# Redesigning a helical minibinder against a DUF4242 protein

The target is a DUF4242 domain-containing protein from Candidatus Curtissbacteria. Its binding site lies mainly on beta strands, where hydrophobic side chains sit among polar and charged ones.

Target sequence: MPFFIGVHKFPQALSDEEIEGKWAKYKQSCATLGIKPVKLHYNGAKASAFCETEASSEEEVTKAHEAAGLTVDEVIETKAAAKI

Starting binder, 73 residues: MSEKDKKAFSNFIDLFLDHLDEMDKKGNPDEYKKMLEETANQVKKQHSPKLASYVDLGLDIFDDAVEKKKKES

The predicted pose of the binder on its target:
């Protein structure tokens, strides 16, 4: 299954708790769509995040964000780097 | 982004993830941050402003991981 990075620049700084709450909602959306949320990397003070997802297409990743009420600035296919 | 930019981003992400893993194993966080910064600067010279902004986000995210690693010491 292809690997994707979702690029996020938030409009304002977020606490770790706020970002982790968004990630939890995203994980639920991924489960509903049958795609795998792998890992979140973030800097809340800088309003920045990269999210890693395994999915069949970029569209699935975009839809999972929409279903969770989240925005994403870009979804970019990358090499599979995570090990399960 | 162009296909060239997407490939460069993918290569940057591979290094980003590798350096996070190596930093966790070897405990030299400032050295891995510096190495990633050098790579990021090369990418920014050769690619679009949009890719440059994404690479800068990556440096900020990596910096958070570095600071959290230092607090564990």

Every structure and outcome here comes from prediction, with no binding measured. Each trial mutates the template, the best binder so far, and only an improvement replaces it. Because mutations come in groups, explanations are inferences.

## Trial 1: Phe9Val, Ser10Arg, Leu17Lys, Gly58Ala

On binder helix 1, Phe9 covers target Ile5, Val7, Phe50 and Ile76, Ser10 meets Thr78 and Lys79, and Leu17 touches Glu52. Binder Gly58, on helix 3, grazes target Phe50.

Predicted binding is much weaker, and no reliable complex emerges. Lost hydrophobic cover and added charge may both contribute.

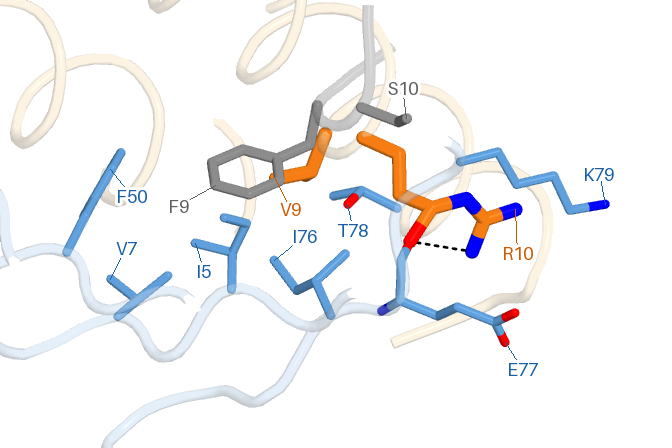
Ser10Arg and Phe9Val near target Ile5, Phe50 and Thr78, with old side chains gray, new ones orange and target residues blue. Dashes in these pictures mark polar contacts in a single prediction; the description keeps to bonds found in a majority of the models.

## Trial 2: Met1Trp, Ser10Leu, Ile13Lys, Leu57Asn

Binder Met1 touches target Glu74 and Ile76, and Ser10 hydrogen-bonds to the Lys79 backbone. Binder Ile13 rests on target Ile5 and Phe50, and Leu57 on Lys9 and Ser48.

The set is computed to be highly unfavorable, leaving the binder's placement uncertain. Lysine at 13 would bring charge onto a hydrophobic patch.

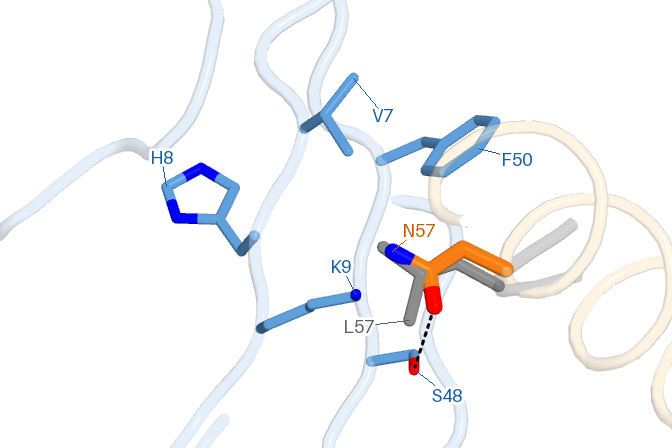
Leu57Asn beside target Lys9, Ser48 and Phe50.

## Trial 3: Ile13Phe, Leu17Ile, Leu20Pro, Leu57Ser

Binder Ile13, Leu17 and Leu20 lie by target Phe50, Glu52 and, faintly, His41, respectively. Binder Leu57 meets target Lys9 and Ser48.

Predicted binding is far weaker. Binder Phe13 keeps isoleucine's partners and Ser57 hydrogen-bonds to target Ser48, but Ile17 and Pro20 make little contact. Proline may also distort helix 1.

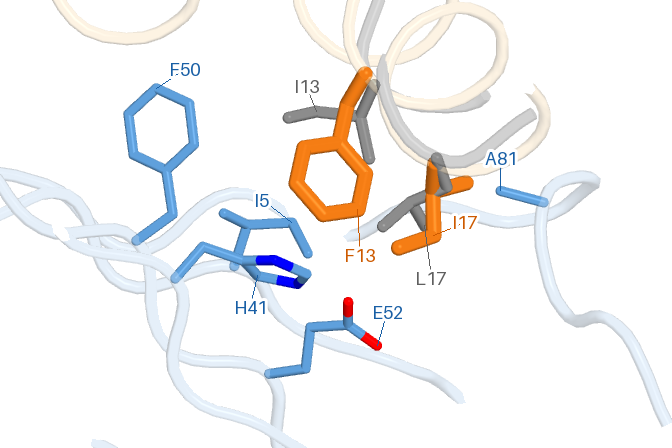
Ile13Phe and Leu17Ile near target Ile5, Phe50 and Glu52.

## Trial 4: Met1Tyr, Phe9Trp, Ile61Phe, Asp64Glu

Binder Met1 and Phe9 share target Ile76. On helix 3, Ile61 spans target His41, Tyr42 and Ser48 through Phe50, while Asp64 touches Asn43.

These mutations are computed to be strongly unfavorable. Binder Trp9 reaches target Thr78 and Phe61 reaches Asn43, but binder Lys50 loses its salt bridge to target Glu74. The larger rings may shift the helices.

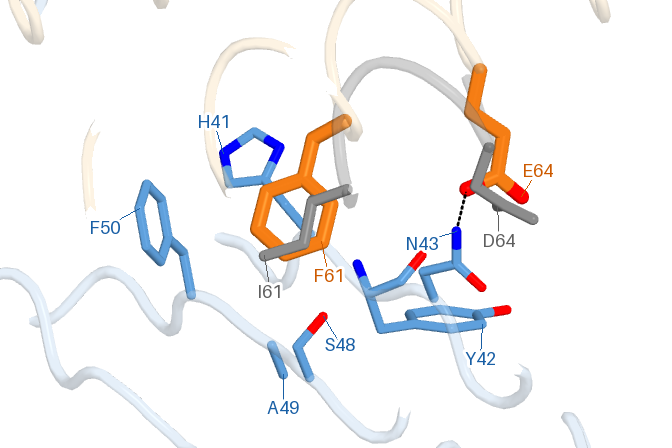
Ile61Phe and Asp64Glu beside target His41, Asn43 and Phe50.

## Trial 5: Asp18Asn, Lys50Arg, Leu57Ile, Asp64Ala

Binder Asp18 has no lasting partner. Along helix 3, Lys50 pairs with target Glu74, Leu57 touches Lys9 and Ser48, and Asp64 touches Asn43.

Predicted binding is stronger, and all four mutations enter the template. Binder Arg50 keeps the salt bridge, Ala64 stays against target Asn43, and Ile57 reaches Phe50. Better hydrophobic packing or less negative charge could be responsible.

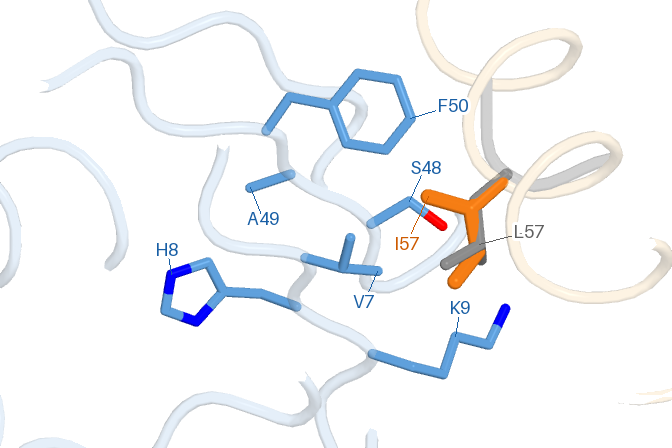
Leu57Ile among target Lys9, Ser48 and Phe50.

## Trial 6: Ser10Asp, Ile13Val, Asp24Thr, Asp60Arg

Binder Ser10 and Ile13 both touch target Thr78, while Asp24 is free. Binder Asp60 lies against target Lys46 and bonds to Asn43 through the backbone.

Predicted binding is much weaker, with no dependable pose. Arginine at 60 may be repelled by the target's nearby lysines.

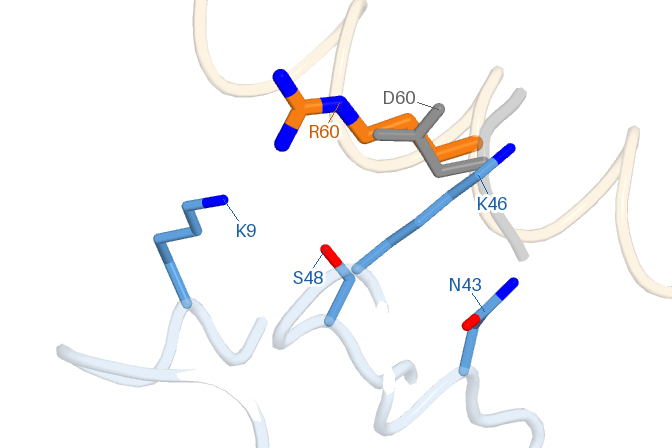
Asp60Arg near target Lys9, Asn43 and Lys46.

## Trial 7: Phe9Arg, Ser10Leu, Phe16Asn, Ala64Met

Binder Phe9 and Phe16 flank target Phe50, Ser10 touches Thr78, and Ala64 meets Asn43.

The combination is computed to be very unfavorable. Binder Arg9 pairs with target Glu74, but both it and Ile13 leave Phe50, which Asn16 only brushes. The salt bridge apparently cannot compensate for uncovering that ring.

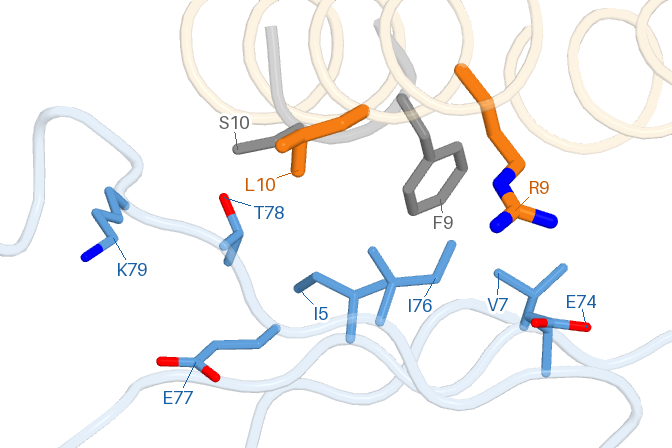
Phe9Arg and Ser10Leu near target Glu74, Ile76 and Thr78.

## Trial 8: Lys6Arg, Phe9Leu, Phe12Trp, Glu38Ala

Binder Lys6 skims target Ile76, and Phe9 covers Ile5, Val7, Phe50 and Ile76. Binder Phe12 and Glu38 make no lasting target contact.

This set is computed to be favorable and becomes the new template. Binder Arg6 forms salt bridges with target Glu58 and Glu74 and bonds to the Val75 backbone. Binder Leu9 retains only target Ile76, while Ser10 and Asp14 bond to the backbone of target Glu77 and Lys79. Helix 1 may sit better along this stretch, though no single mutation can be credited.

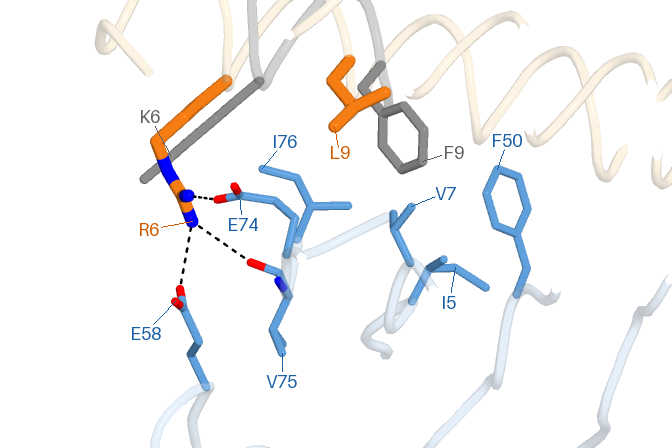
Phe9Leu and Lys6Arg near target Glu58, Glu74 and Ile76.

## Trial 9: Phe16Met, Leu17Ser, Gly58Ile, Asp60Gln

Binder Phe16 and, marginally, Gly58 touch target Phe50. Binder Leu17 meets target His41 and Ala80, and Asp60 meets Asn43 and Lys46.

Predicted binding is far weaker, and the complex is not reliably placed. Serine offers less packing surface, and position 58 may lack room for a side chain.

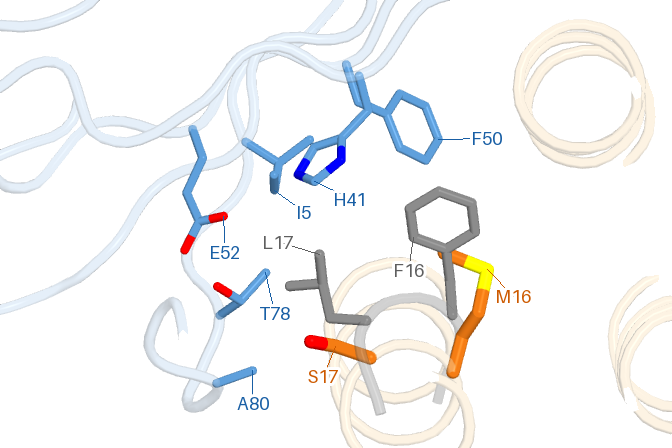
Leu17Ser and Phe16Met overlaid on the template's pose, near target His41, Phe50 and Ala80.

## Trial 10: Met1Glu, Tyr54Trp, Asp60Ala, Ala64Leu

Binder Met1 touches target Glu74. Binder Tyr54 rests on target Val7 and hydrogen-bonds to Glu74 and the Asp73 backbone, while Asp60 and Ala64 adjoin Asn43.

Predicted binding is weaker. Binder Trp54 keeps the packing without the hydrogen bonds, Glu1 disengages, and Arg50 loses its salt bridge. The loosened hold on target Glu74 is a plausible cause.

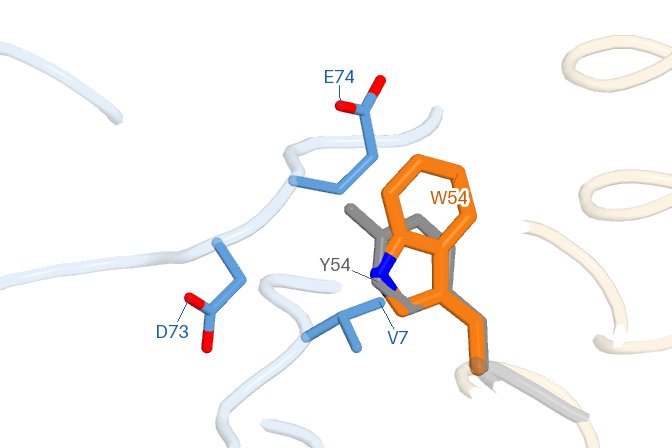
Tyr54Trp beside target Val7, Asp73 and Glu74.

## Trial 11: Met1Phe, Leu9Pro, Ile13Lys, Asp60Asn

Binder Met1 meets target Glu74, Leu9 meets Ile76, Ile13 covers Ile5, Phe50 and Thr78, and Asp60 adjoins Lys46.

The result is computed to be highly unfavorable, without a trustworthy pose. A helix-breaking proline and a partly buried lysine are both suspects.

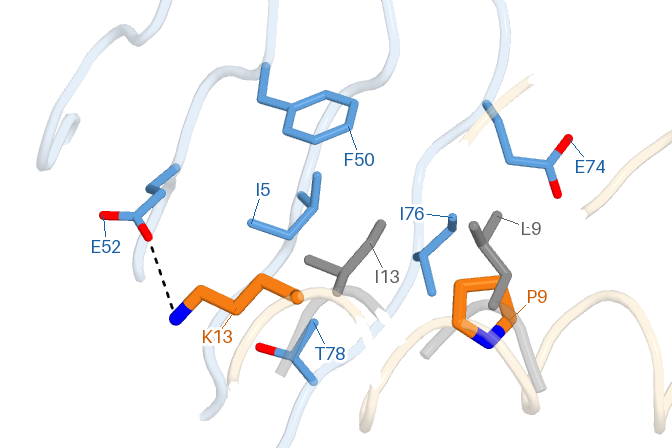
Ile13Lys and Leu9Pro near target Ile5, Phe50 and Ile76.

## Trial 12: Arg6Lys, Lys25Arg, Lys26Asn, Lys69Ala

Binder Arg6 bridges target Glu58 and Glu74; the three lysines have no regular target partners.

Predicted binding is essentially unchanged, so the template stays. Binder Lys6 only grazes target Glu74 and Ile76, suggesting that arginine's salt bridges are dispensable.

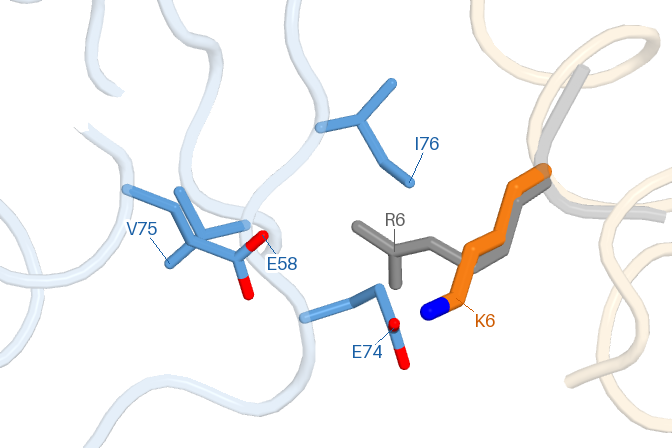
Arg6Lys near target Glu58, Glu74 and Val75.

## Trial 13: Ser10Thr, Ile13Val, Ile57His, Ala64Ile

Binder Ser10 bonds to the target Glu77 backbone, and Ala64 touches Asn43. Binder Ile13 and Ile57 share target Phe50, with Ile57 also reaching Val7.

The mutations are computed to be unfavorable. Binder Thr10 loses the backbone bond, and His57 trades target Val7 and Phe50 for a hydrogen bond to Ser48. As with serine at 57, polar contact seems a poor substitute for a hydrophobic side chain.

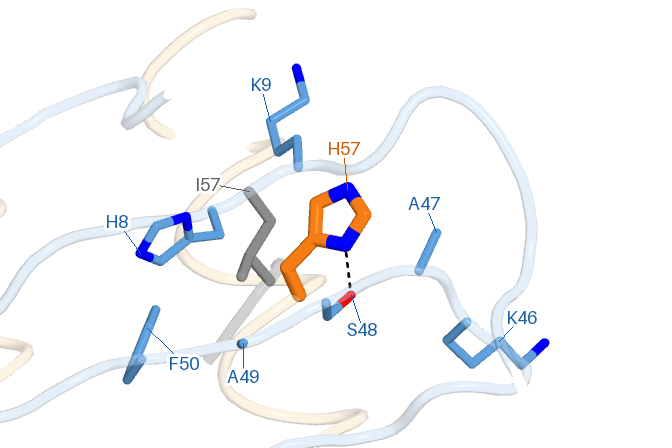
Ile57His beside target Lys9, Ser48 and Phe50.

## Trial 14: Leu17Asn, Leu20His, Tyr54His, Asp60Glu

Binder Leu17 and Leu20 press on target His41, Tyr54 bonds to Asp73 and Glu74, and Asp60 touches Lys46.

Predicted binding is weaker. Binder Glu60 gains a salt bridge with target Lys9, but His54 loses the Asp73 bond, and Asn17 and His20 hardly reach His41. These losses probably outweigh the gain.

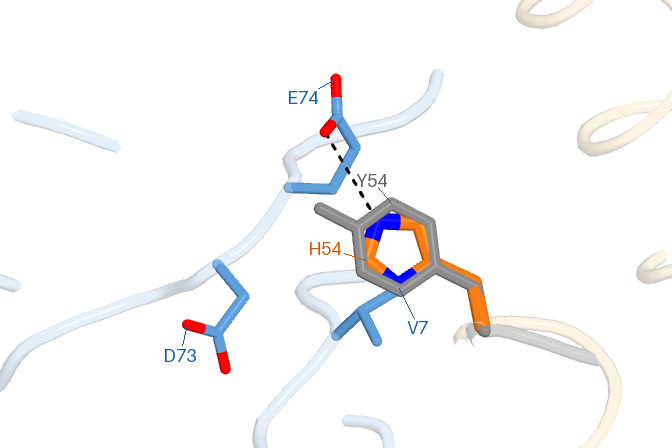
Tyr54His beside target Val7, Asp73 and Glu74.

## Trial 15: Arg6Leu, Ile13Ala, Asp21Asn, Ile61Val

Binder Arg6 pairs with target Glu58 and Glu74, Ile13 and Ile61 both touch Phe50, and Asp21 brushes Lys83.

The set is computed to be about neutral and is not kept. Binder Ala13 and Val61 leave target Phe50, but Trp12 now reaches it, and Asn21 bonds to the backbone of target Ala81 and Lys83. The new contacts may offset the lost ones.

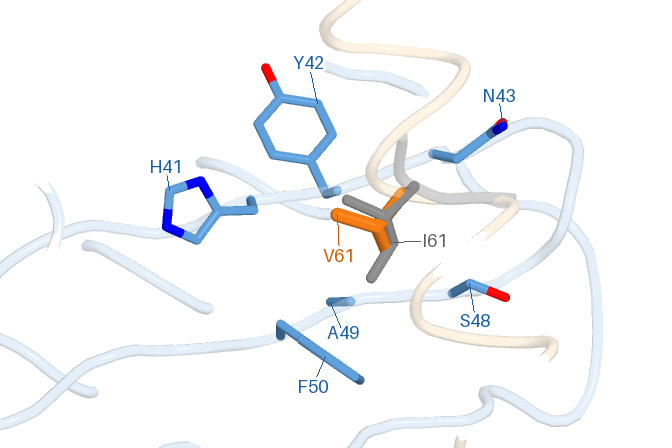
Ile61Val near target His41, Tyr42 and Phe50.

## Trial 16: Arg6Phe, Ile13Arg, Asp14Gly, Asp21Glu

Binder Arg6 engages target Glu58 and Glu74, Ile13 covers Ile5 and Phe50, Asp14 bonds to the Lys79 backbone, and Asp21 skims Lys83.

Predicted binding is much weaker. Binder Arg13 pairs with target Glu52 but leaves Phe50, while Gly14 loses contact. Charge again seems to suit position 13 poorly, and glycine may loosen the helix.

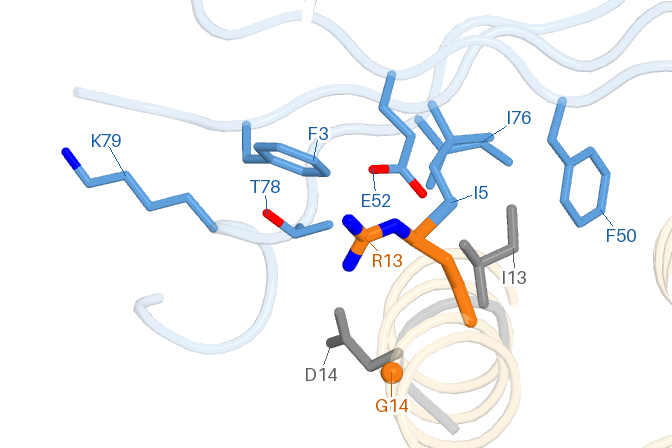
Ile13Arg and Asp14Gly near target Phe50, Glu52 and Lys79.

## Trial 17: Met1Pro, Leu9Tyr, Asp14Asn, Leu20Phe

Binder Met1, Leu9, Asp14 and Leu20 touch target Glu74, Ile76, Lys79 and His41, respectively.

This group is computed to be strongly unfavorable. Those contacts survive, and binder Tyr9 adds target Val7, so the contacts do not explain the result.

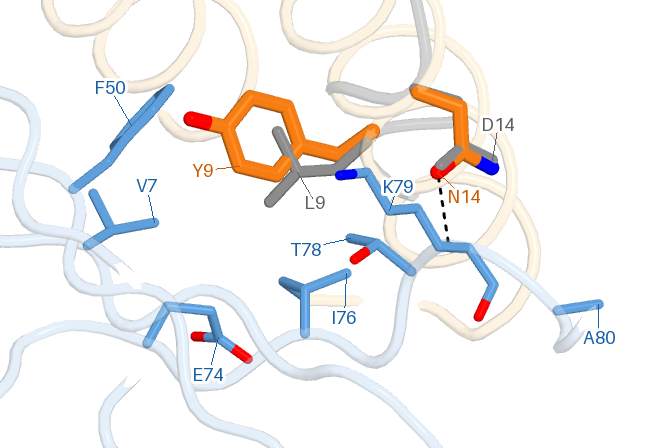
Asp14Asn and Leu9Tyr near target Val7, Ile76 and Lys79.

## Trial 18: Arg6Gln, Ile13Val, Asp21Phe, Asp60Met

Binder Arg6 bridges target Glu58 and Glu74, Ile13 covers Ile5, Phe50 and Thr78, Asp21 grazes Lys83, and Asp60 adjoins Lys46.

Predicted binding is far weaker. Binder Gln6 loses the salt bridges and Val13 retains only target Ile5, yet trial 15 tolerated similar losses. Removing the acid beside target Lys46 may matter, although Met60 keeps its contacts.

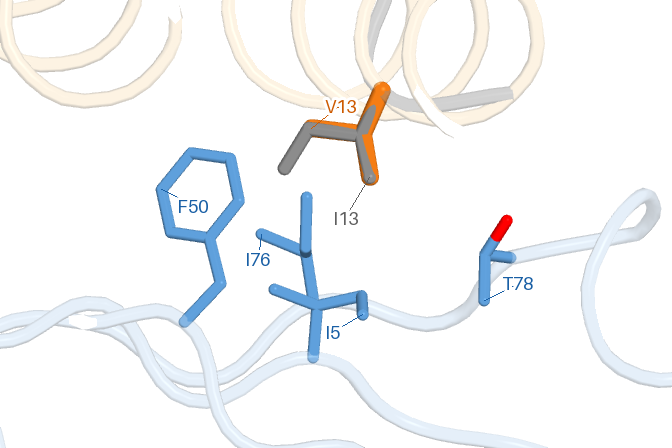
Ile13Val near target Ile5, Phe50 and Thr78.

## What this target wants from a binder

The best design is the trial 8 template, which also carries the trial 5 mutations. Its interface is confidently modelled, and its predicted binding is much stronger than that of the starting binder.

Final sequence: MSEKDRKALSNWIDLFLNHLDEMDKKGNPDEYKKMLEATANQVKKQHSPRLASYVDIGLDIFDAAVEKKKKES

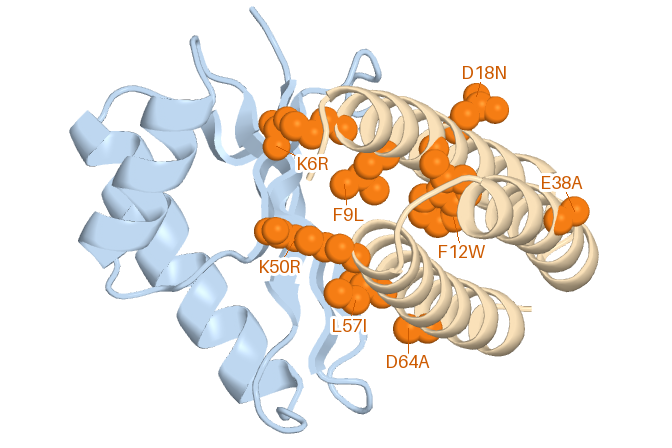
The final complex, with the target pale blue, the binder pale orange and side chains that differ from the start as orange spheres.

The predictions favor hydrophobic cover over target Ile5, Val7, Phe50 and Ile76, supplied by binder Leu9, Ile13, Phe16, Ile57 and Ile61, with Leu17 and Leu20 against target His41. Smaller side chains at 13 and 61 are tolerated in one combination, alongside new contacts elsewhere.

Around this patch, the favored design places binder Ser10 and Asp14 against the target backbone, Arg50 and Tyr54 at target Glu74, and Asp60 beside target Lys46. Binder positions 58 and 64 stay small, while position 6 accepts arginine, lysine or leucine.

The predictions argue against positive charge at binder positions 9 and 13, polar residues at 17 and 57, oversized rings at 9 and 61, and proline within helix 1. Every set that replaces binder Ser10, Tyr54 or Asp60 is also computed to be unfavorable, though none tests those positions alone.